# Side-chain changes in an antibody Fv directed at a Rieske domain protein

The target was a Rieske domain-containing protein from Alcanivorax: MFHRLVRTMDLYDGLRMPVRVGRDELLLIHEDGQTWLVQRRCPHADFPLDRCTVSGSQLRCPGHGMEFSLRTGQCLTASYRLEQYRIDYDGPWLGVEA

The starting binder was an antibody Fv: VH: QVQLVQSGAEVKKPGASVKVSCKASGYTYDFIPIHWVRQAPGQGLEWMGWIALNNGKTNYAQKVQGRVTMTADTSTSTAYMDLRSLRSDDTAVYYCARTEFETGRFVWGQGTTVTVSS VL: DIVMTQTPLSLSVTPGQPASISCKSSQSVLQSHELFEPYWYLQKPGQPPQLLIYEISKRDSGVPDRFSGSGSGTDFTLKISRVEAEDVGIYYCMQNYHGRLTFGQGTKVEIK

Backbone model:
């Protein structure tokens, strides 16, 4: 079943939208014309990523500054991994299949 | 439905600053930006920028970059637009606007007339 | 930013006759999954802009069916099948790409 999250026309650079899909707390991120859906909390210390910075497809956690690749999910300096979720589109909607 | 109510008209001298408020009431999604758009007398609509209430992120049009600051008070659902170093060509009606989540259509405030004269 | 170009900039119309306004964008709406869905607004004298059309062709609530929108790619059109006195004002197309709004120059519609 396709779960609608946001209209594509409502995406903007800097968007950080907390969403819940089932039991998962996720964060929808839009930056530099790209969109990602990731776990909402940093895997290092569970800090909320709501105010993360994103540049060059890299995410920096606002807590302790851990950095993750948005291409692979890998932390740049440690073995932590940021879990990512596949987004899909249905007409004007961005969402996920569940 | 969301409603946007703006502060009253302002008269300013060149070099002064003006701060216009825009209070959102009714049902609202705080990640949807509040836009500011102005219209000088006899001219078209000019986008100035936006602010997202949930995180304070802003984005400014190039023409006003450096002279505008947009802020928000999330406890009152109020956005503010502060324009500094006013010039006579800043005389305009200033509108706030945001989209309605389900439809994507914009809801507009009533407008705030700012007059800059010496 | 995306440039919206309206033509004509001014129309003088006999009541009951049709009117057509063109809006061209500098970028295509089909470039990715991003849907570029222009809005059409009417601004009557002394009022804020009123929404007429959203999502290319959908009329806002209370908008008469004499207003219609169409288009695709970079070319969009607003049509008024029979212009009435209450339709006087300035019409704008607008787009909202990644949150950065741009407006056409406006088309002033007057009654002869």
């Amino acid at each position: 079943m396709f779960h609608r999250l946001v209209r594509t026309m409502d995406l903007y650079d800097g968007l950080r939208m907390p969403v819940r899909v089932g039991r998962d707390e996720l964060l929808l991120i839009h930056e530099d014309g790209q969109t990602w859906l990731v776990q909402r909390r940093c895997p290092h210390a569970d800090f909320p990523l709501d105010r993360c910075t994103v540049s060059g497809s890299q995410l920096r956690c606002p807590g302790h500054g851990m950095e993750f690749s948005l291409r692979t999910g890998q932390c740049l300096t440690a073995s932590y991994r940021l879990e990512q979720y596949r987004i899909d589109y249905d007409g004007p909607w961005l969402g996920v299949e569940a | 439905q969301v409603q946007l109510v703006q502060s009253g008209a302002e008269v300013k001298k060149p070099g002064a600053s003006v701060k216009v408020s825009c209070k959102a009431s009714g049902y609202t999604y705080d990640f949807i930006p509040i836009h500011w758009v102005r219209q000088a007398p006899g001219q078209g609509l000019e986008w100035m920028g936006w602010i997202a209430l949930n995180n304070g992120k802003t984005n400014y049009a190039q023409k006003v970059q450096g002279r505008v600051t947009m802020t928000a008070d999330t406890s009152t659902s109020t956005a503010y637009m502060d324009l500094r170093s006013l010039r006579s060509d800043d005389t305009a009606v200033y509108y706030c606007a945001r989209t309605e989540f389900e439809t994507g259509r914009f809801v507009w405030g009533q407008g705030t007339t700012v007059t800059v004269s010496s | 930013d995306i440039v919206m170009t309206q033509t004509p900039l001014s129309l003088s119309v006999t009541p009951g006759q049709p009117a057509s306004i063109s809006c061209k964008s500098s970028q295509s709406v089909l470039q990715s999954h991003e849907l570029f869905e222009p809005y059409w607004y009417l601004q009557k004298p002394g009022q804020p802009p009123q929404l007429l059309i959203y999502e290319i062709s959908k009329r806002d609530s209370g908008v008469p069916d004499r207003f219609s929108g169409s288009g695709s790619g970079t070319d969009f059109t607003l049509k008024i099948s029979r212009v009435e006195a209450e339709d006087v004002g300035i019409y704008y197309c607008m787009q909202n790409y990644h949150g950065r709004l741009t407006f056409g120059q406006g088309t002033k519609v007057e009654i002869k």

The site comprised a short helical stretch of the target (T8–D10), strand residues (L5–R7, G14–M17, H30, E31, D88 and Y89) and loop residues (L11–D13, G33, R51, G91 and P92). In the starting complex, VH F31, P33, W50 and A52 gathered around target Y12, while VL E55 formed a salt bridge with target R7.

All structures and outcomes described here were predicted by computation, and none was measured in an experiment. Binder residues are marked VH or VL and numbered sequentially along each chain. Each variant was made from, and compared with, the running best, initially the starting design.

## VH F101G

Predicted affinity stayed about level with VH F101G, in CDR-H3. The phenylalanine had rested against target W93, whereas the glycine made a backbone hydrogen bond to target R7. VH F31 also lost contact with target L15. The new bond may have offset the lost packing, or the ring may have contributed little. The change was not kept.

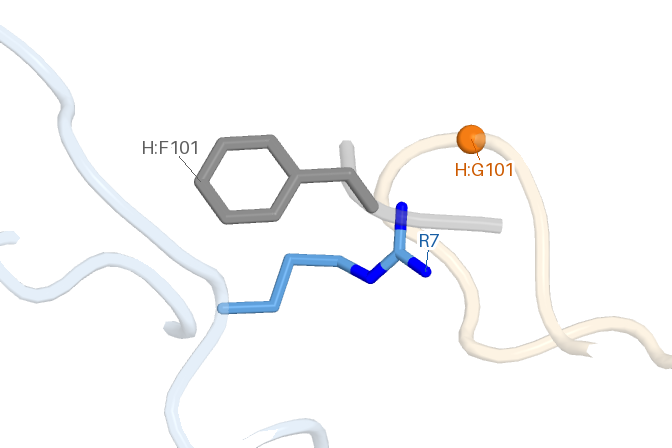
VH F101G beside target R7, with the old binder laid onto the new pose, the old side chain in gray, the new residue in orange and the target in blue. Dashes in these pictures mark polar contacts in a single prediction; only those that persist from model to model count as bonds in the text.

## VH F31P and VH T103V

Together, VH F31P in CDR-H1 and VH T103V in CDR-H3 were predicted to weaken binding. VH F31 had hydrogen-bonded through its backbone to target Y12 and lain against target L15 and M17, while VH T103 had only grazed target R7. The variant could not be placed reliably on the target. Proline removes both the aromatic ring and the backbone amide hydrogen, making it the likelier cause, although this pair could not separate the changes. Neither was retained.

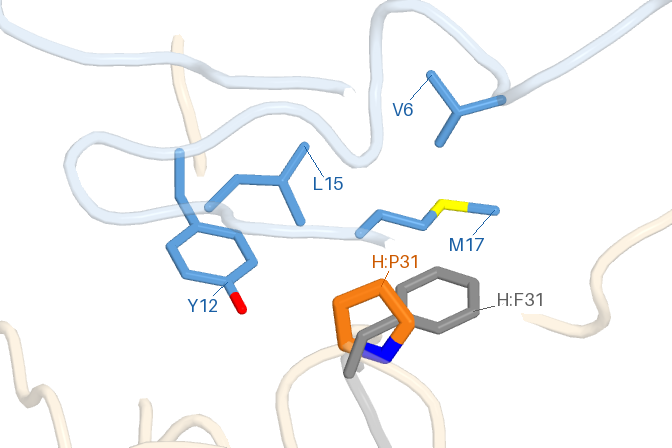
VH F31P with target V6, Y12, L15 and M17.

## VH W50I and VL H33R

The combination of VH W50I in CDR-H2 and VL H33R in CDR-L1 was expected to enhance affinity. The smaller isoleucine met target Y12, as the tryptophan had. The arginine preserved the histidine's contact with target Y89 and added a salt bridge to target D88, a natural partner for a long, positively charged side chain. Either change, or both, could have supplied the gain. This variant became the running best.

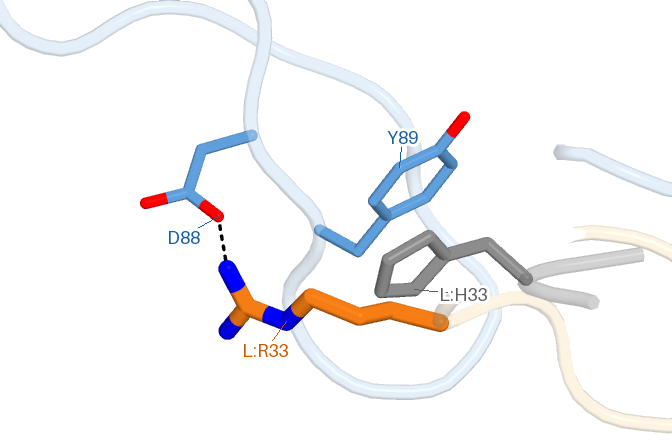
VL H33R with target D88 and Y89.

## VH F31Y

VH F31Y left predicted binding essentially unchanged, although the pose shifted. The tyrosine lay against target M17 and P18, without the former bond to target Y12 or contact with L15. VH N54 lost hydrogen bonds to target R16 and R51, and VH N55 lost its bond to target G14. New packing, by VH Y29 on target M17 and VH T99 on target M9 and D10, may have compensated. The running best kept its phenylalanine.

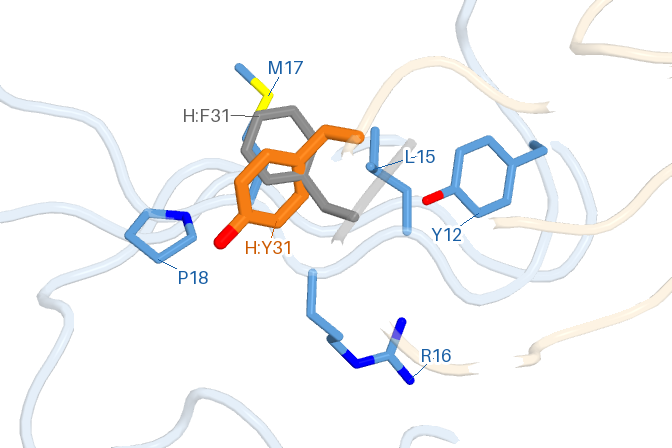
VH F31Y with target Y12, L15, R16, M17 and P18.

## VH F31L

Predicted affinity decreased sharply with VH F31L. The leucine still touched target M17 but no longer reached target L15 or bonded to Y12. The pose moved, breaking the bond from VH N54 to target R51, the contact of VH F101 with target M17 and the salt bridge from VL R33 to target D88. New contacts with target D13, T35 and W93 did not make up the difference. Since tyrosine had been tolerated, this position appeared to need a broad aromatic ring as well as hydrophobicity. The change was discarded.

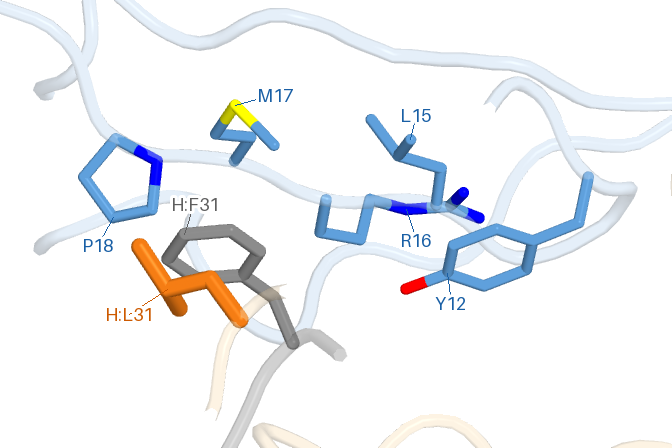
VH F31L with target Y12, L15, R16, M17 and P18.

## VL G99P

In CDR-L3, VL G99P was predicted to diminish binding greatly. The glycine had formed a main-chain hydrogen bond with the backbone of target L11, and the proline variant yielded no dependable pose. Proline restricts backbone angles and cannot donate an amide hydrogen bond, and either property could have disrupted this close approach. The glycine stayed.

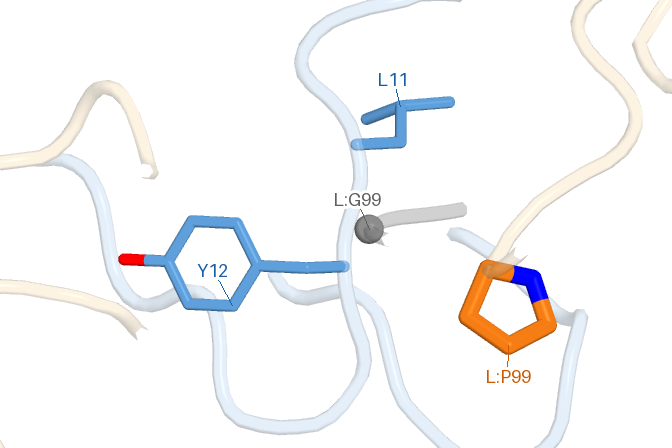
VL G99P with target L11 and Y12.

## VH F101L and VL G99L

Pairing VH F101L with VL G99L was expected to reduce affinity severely. In the running best, VH F101 lay against target M17 and VL G99 bonded to target L11; the variant's placement was too uncertain to assign contacts. The earlier tolerance of glycine at VH 101, together with the proline result at VL 99, suggested that losing VL G99 mattered more, perhaps because there was no room for a side chain. A contribution from VH F101L could not be excluded, and both changes were dropped.

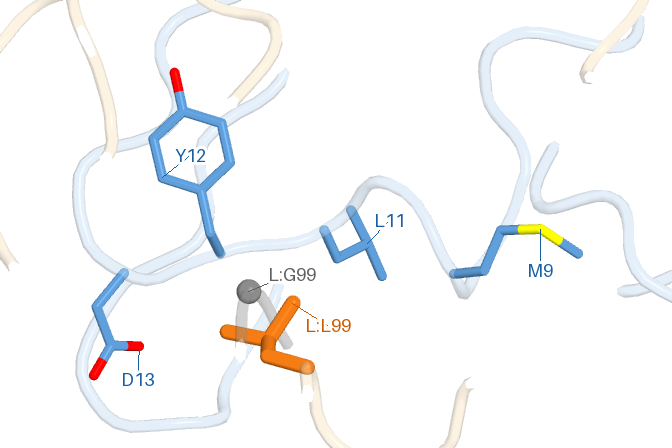
VL G99L with target M9, L11, Y12 and D13.

## VL S32G

The CDR-L1 change VL S32G had little effect on predicted affinity. The serine had only brushed target Y89, and the glycine made no lasting contact. This peripheral side chain apparently contributed little, and the running best was unchanged.

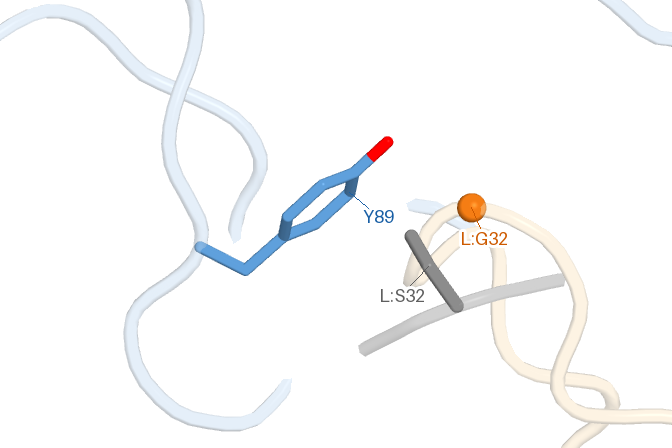
VL S32G with target Y89.

## VH T103Y and VL E34Q

A variant carrying VH T103Y and, in CDR-L1, VL E34Q was predicted to bind about as well as the running best. The tyrosine, like the threonine, only skimmed target R7. VL E34 had rested against target T8 and Y89, whereas the glutamine lightly touched target H30, T35 and Y89.

Elsewhere, VL H98 gained a main-chain hydrogen bond with target D13, VL K58 came near the similarly charged target R7, and VL R33 lost its salt bridge to target D88. These effects may have cancelled, and the salt bridge did not appear indispensable. Neither change was carried forward.

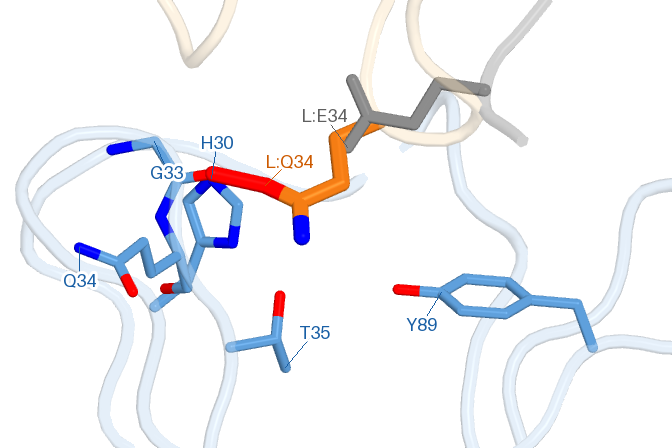
VL E34Q with target H30, G33, Q34, T35 and Y89, with the old binder laid onto the new pose.

## VH T103V

On its own, VH T103V made no appreciable difference to predicted binding and was not kept. Replacing the hydroxyl with a methyl group removed only a marginal contact with target R7. This pointed to VH F31P as the cause of the earlier pair's decline, although that pair had been made in the starting design.

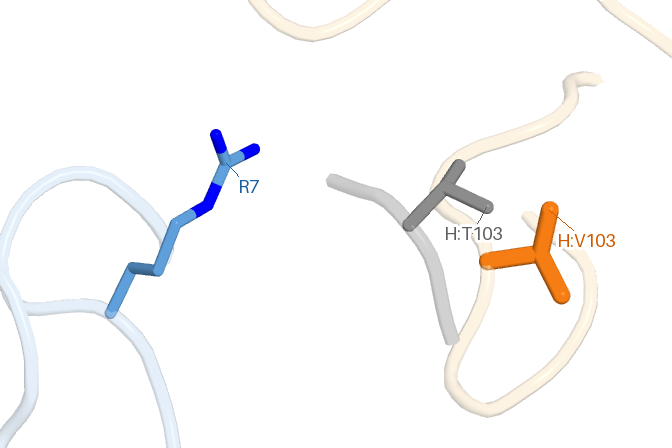
VH T103V with target R7.

## VH E102L

Predicted affinity held steady with VH E102L, in CDR-H3. The glutamate had made only glancing contact with target R7, and the leucine was just as loosely associated with target L5, R7 and W93. Neither the negative charge nor the hydrophobic replacement seemed engaged enough to matter, and the glutamate remained.

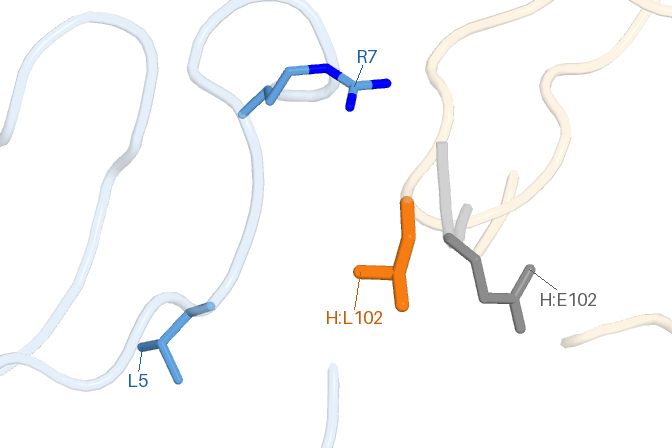
VH E102L with target L5 and R7.

## VL F36Y

VL F36Y, in CDR-L1, was predicted to boost binding. The phenylalanine had made no consistent contact, but the tyrosine settled against target T8 in the short helix. The backbone of neighboring VL L35 also gained a hydrogen bond to that threonine. The added hydroxyl may have favored a loop position closer to this polar residue, though no hydrogen bond from the hydroxyl itself was evident. The variant became the running best.

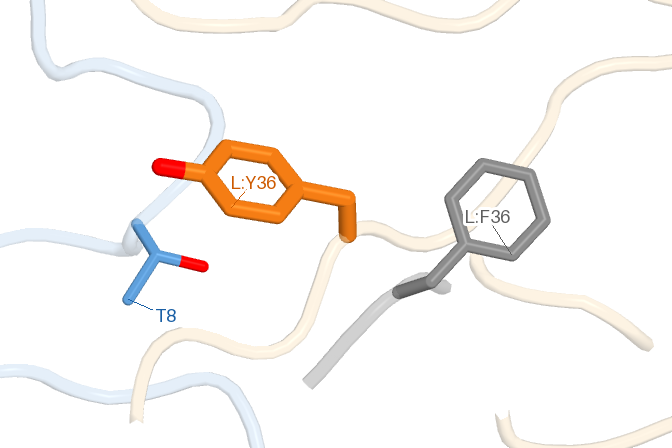
VL F36Y with target T8.

## VH K57R

With VH K57R, in CDR-H2, predicted affinity increased. Both side chains lay against target G14 and near the positive charge of target R16, but only arginine formed a salt bridge with target E31. Because the charge was unchanged, the gain probably came from the longer reach and hydrogen-bonding geometry of the guanidinium group. The change was carried forward.

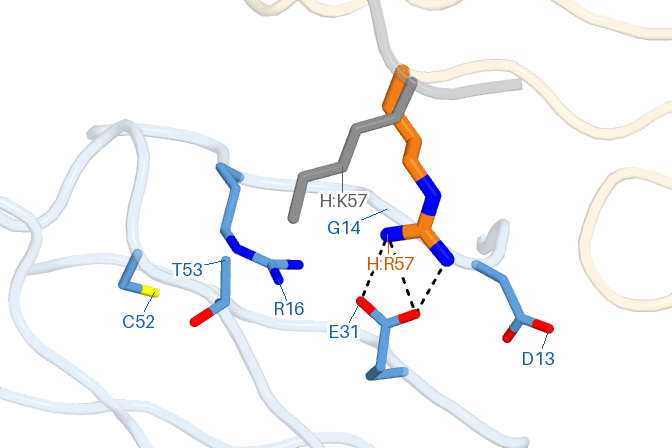
VH K57R with target D13, G14, R16, E31, C52 and T53.

## VH I50W

Restoring the original tryptophan through VH I50W was predicted to weaken binding substantially. Either residue contacted target Y12, so the visible differences lay elsewhere. VH F101 exchanged target V6 for W93, VL E34 lost contact with target T8, and VL L35 lost its backbone bond to the same residue. The bulky indole may have altered how the Fv sat against the helix. Isoleucine was retained, and the result suggested that VH W50I had contributed to the earlier paired gain.

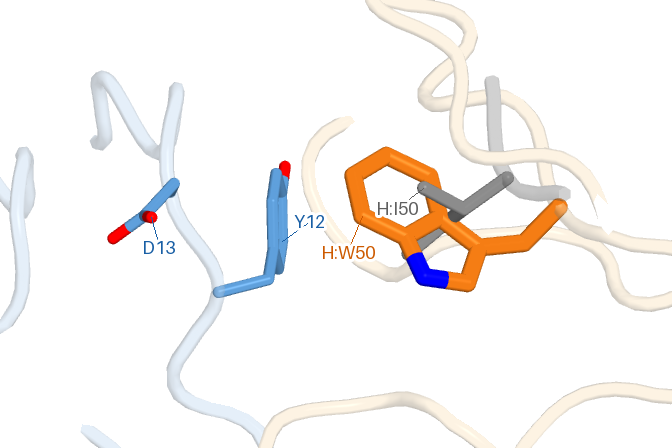
VH I50W with target Y12 and D13.

## VH I50W and VL E37N

When VH I50W was combined with VL E37N in CDR-L1, predicted affinity decreased steeply. The tryptophan again met target Y12, while the asparagine gave up the glutamate's faint contacts with target M9 and P92. VH F101 gained contact with target W93, but VL E34 parted from target Y89, and VL L35 lost both its bond to target T8 and its contact with G91. Tryptophan alone had produced a large decline, so VL E37N offered no evident rescue and its own effect was unresolved. Neither change was kept.

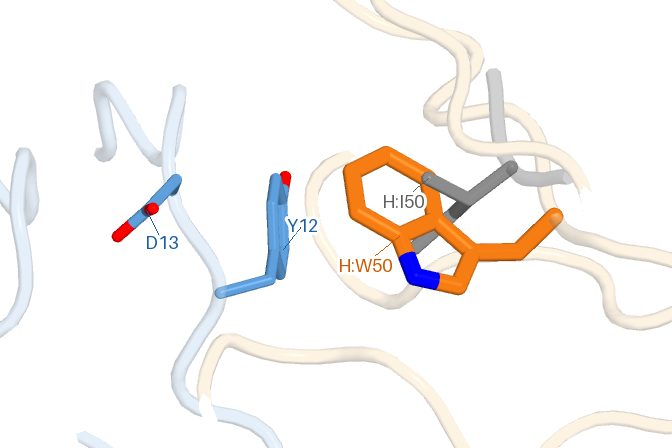
VH I50W in the paired variant, with target Y12 and D13.

## The final design and what the predictions favored

The best design overall carried VH W50I, VH K57R, VL H33R and VL F36Y. It was predicted to bind far more strongly than the starting design, and its interface was modelled with confidence.

Its sequence was: VH: QVQLVQSGAEVKKPGASVKVSCKASGYTYDFIPIHWVRQAPGQGLEWMGIIALNNGRTNYAQKVQGRVTMTADTSTSTAYMDLRSLRSDDTAVYYCARTEFETGRFVWGQGTTVTVSS VL: DIVMTQTPLSLSVTPGQPASISCKSSQSVLQSRELYEPYWYLQKPGQPPQLLIYEISKRDSGVPDRFSGSGSGTDFTLKISRVEAEDVGIYYCMQNYHGRLTFGQGTKVEIK

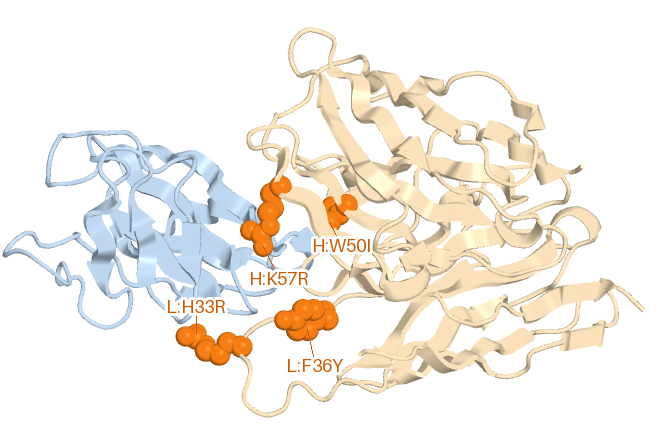
The whole final complex, with the target in pale blue, the binder in pale orange and the side chains that differ from the start as orange spheres.

Around target Y12 and M17, the predictions favored an aromatic residue at VH 31 and the compact, hydrophobic isoleucine at VH 50. They favored glycine at VL 99, where the binder's backbone met that of target L11, and arginine at VH 57 to reach target E31. Arginine at VL 33 suited target D88 and Y89, although its benefit was never isolated. Tyrosine was preferred to phenylalanine at VL 36, possibly for positioning the loop: its own contact with target T8 was not prominent in the final complex, but the bond from VL L35 persisted.

The changes tried at VH 102, VH 103 and VL 32 offered no predicted benefit, and VH 101 tolerated glycine in the starting design. The predictions argued against leucine, and probably proline, at VH 31, against tryptophan at VH 50, and against replacing VL G99. Overall, they favored a binder that preserved close backbone contacts along target R7–R16 and used long basic side chains to reach the acidic residues nearby.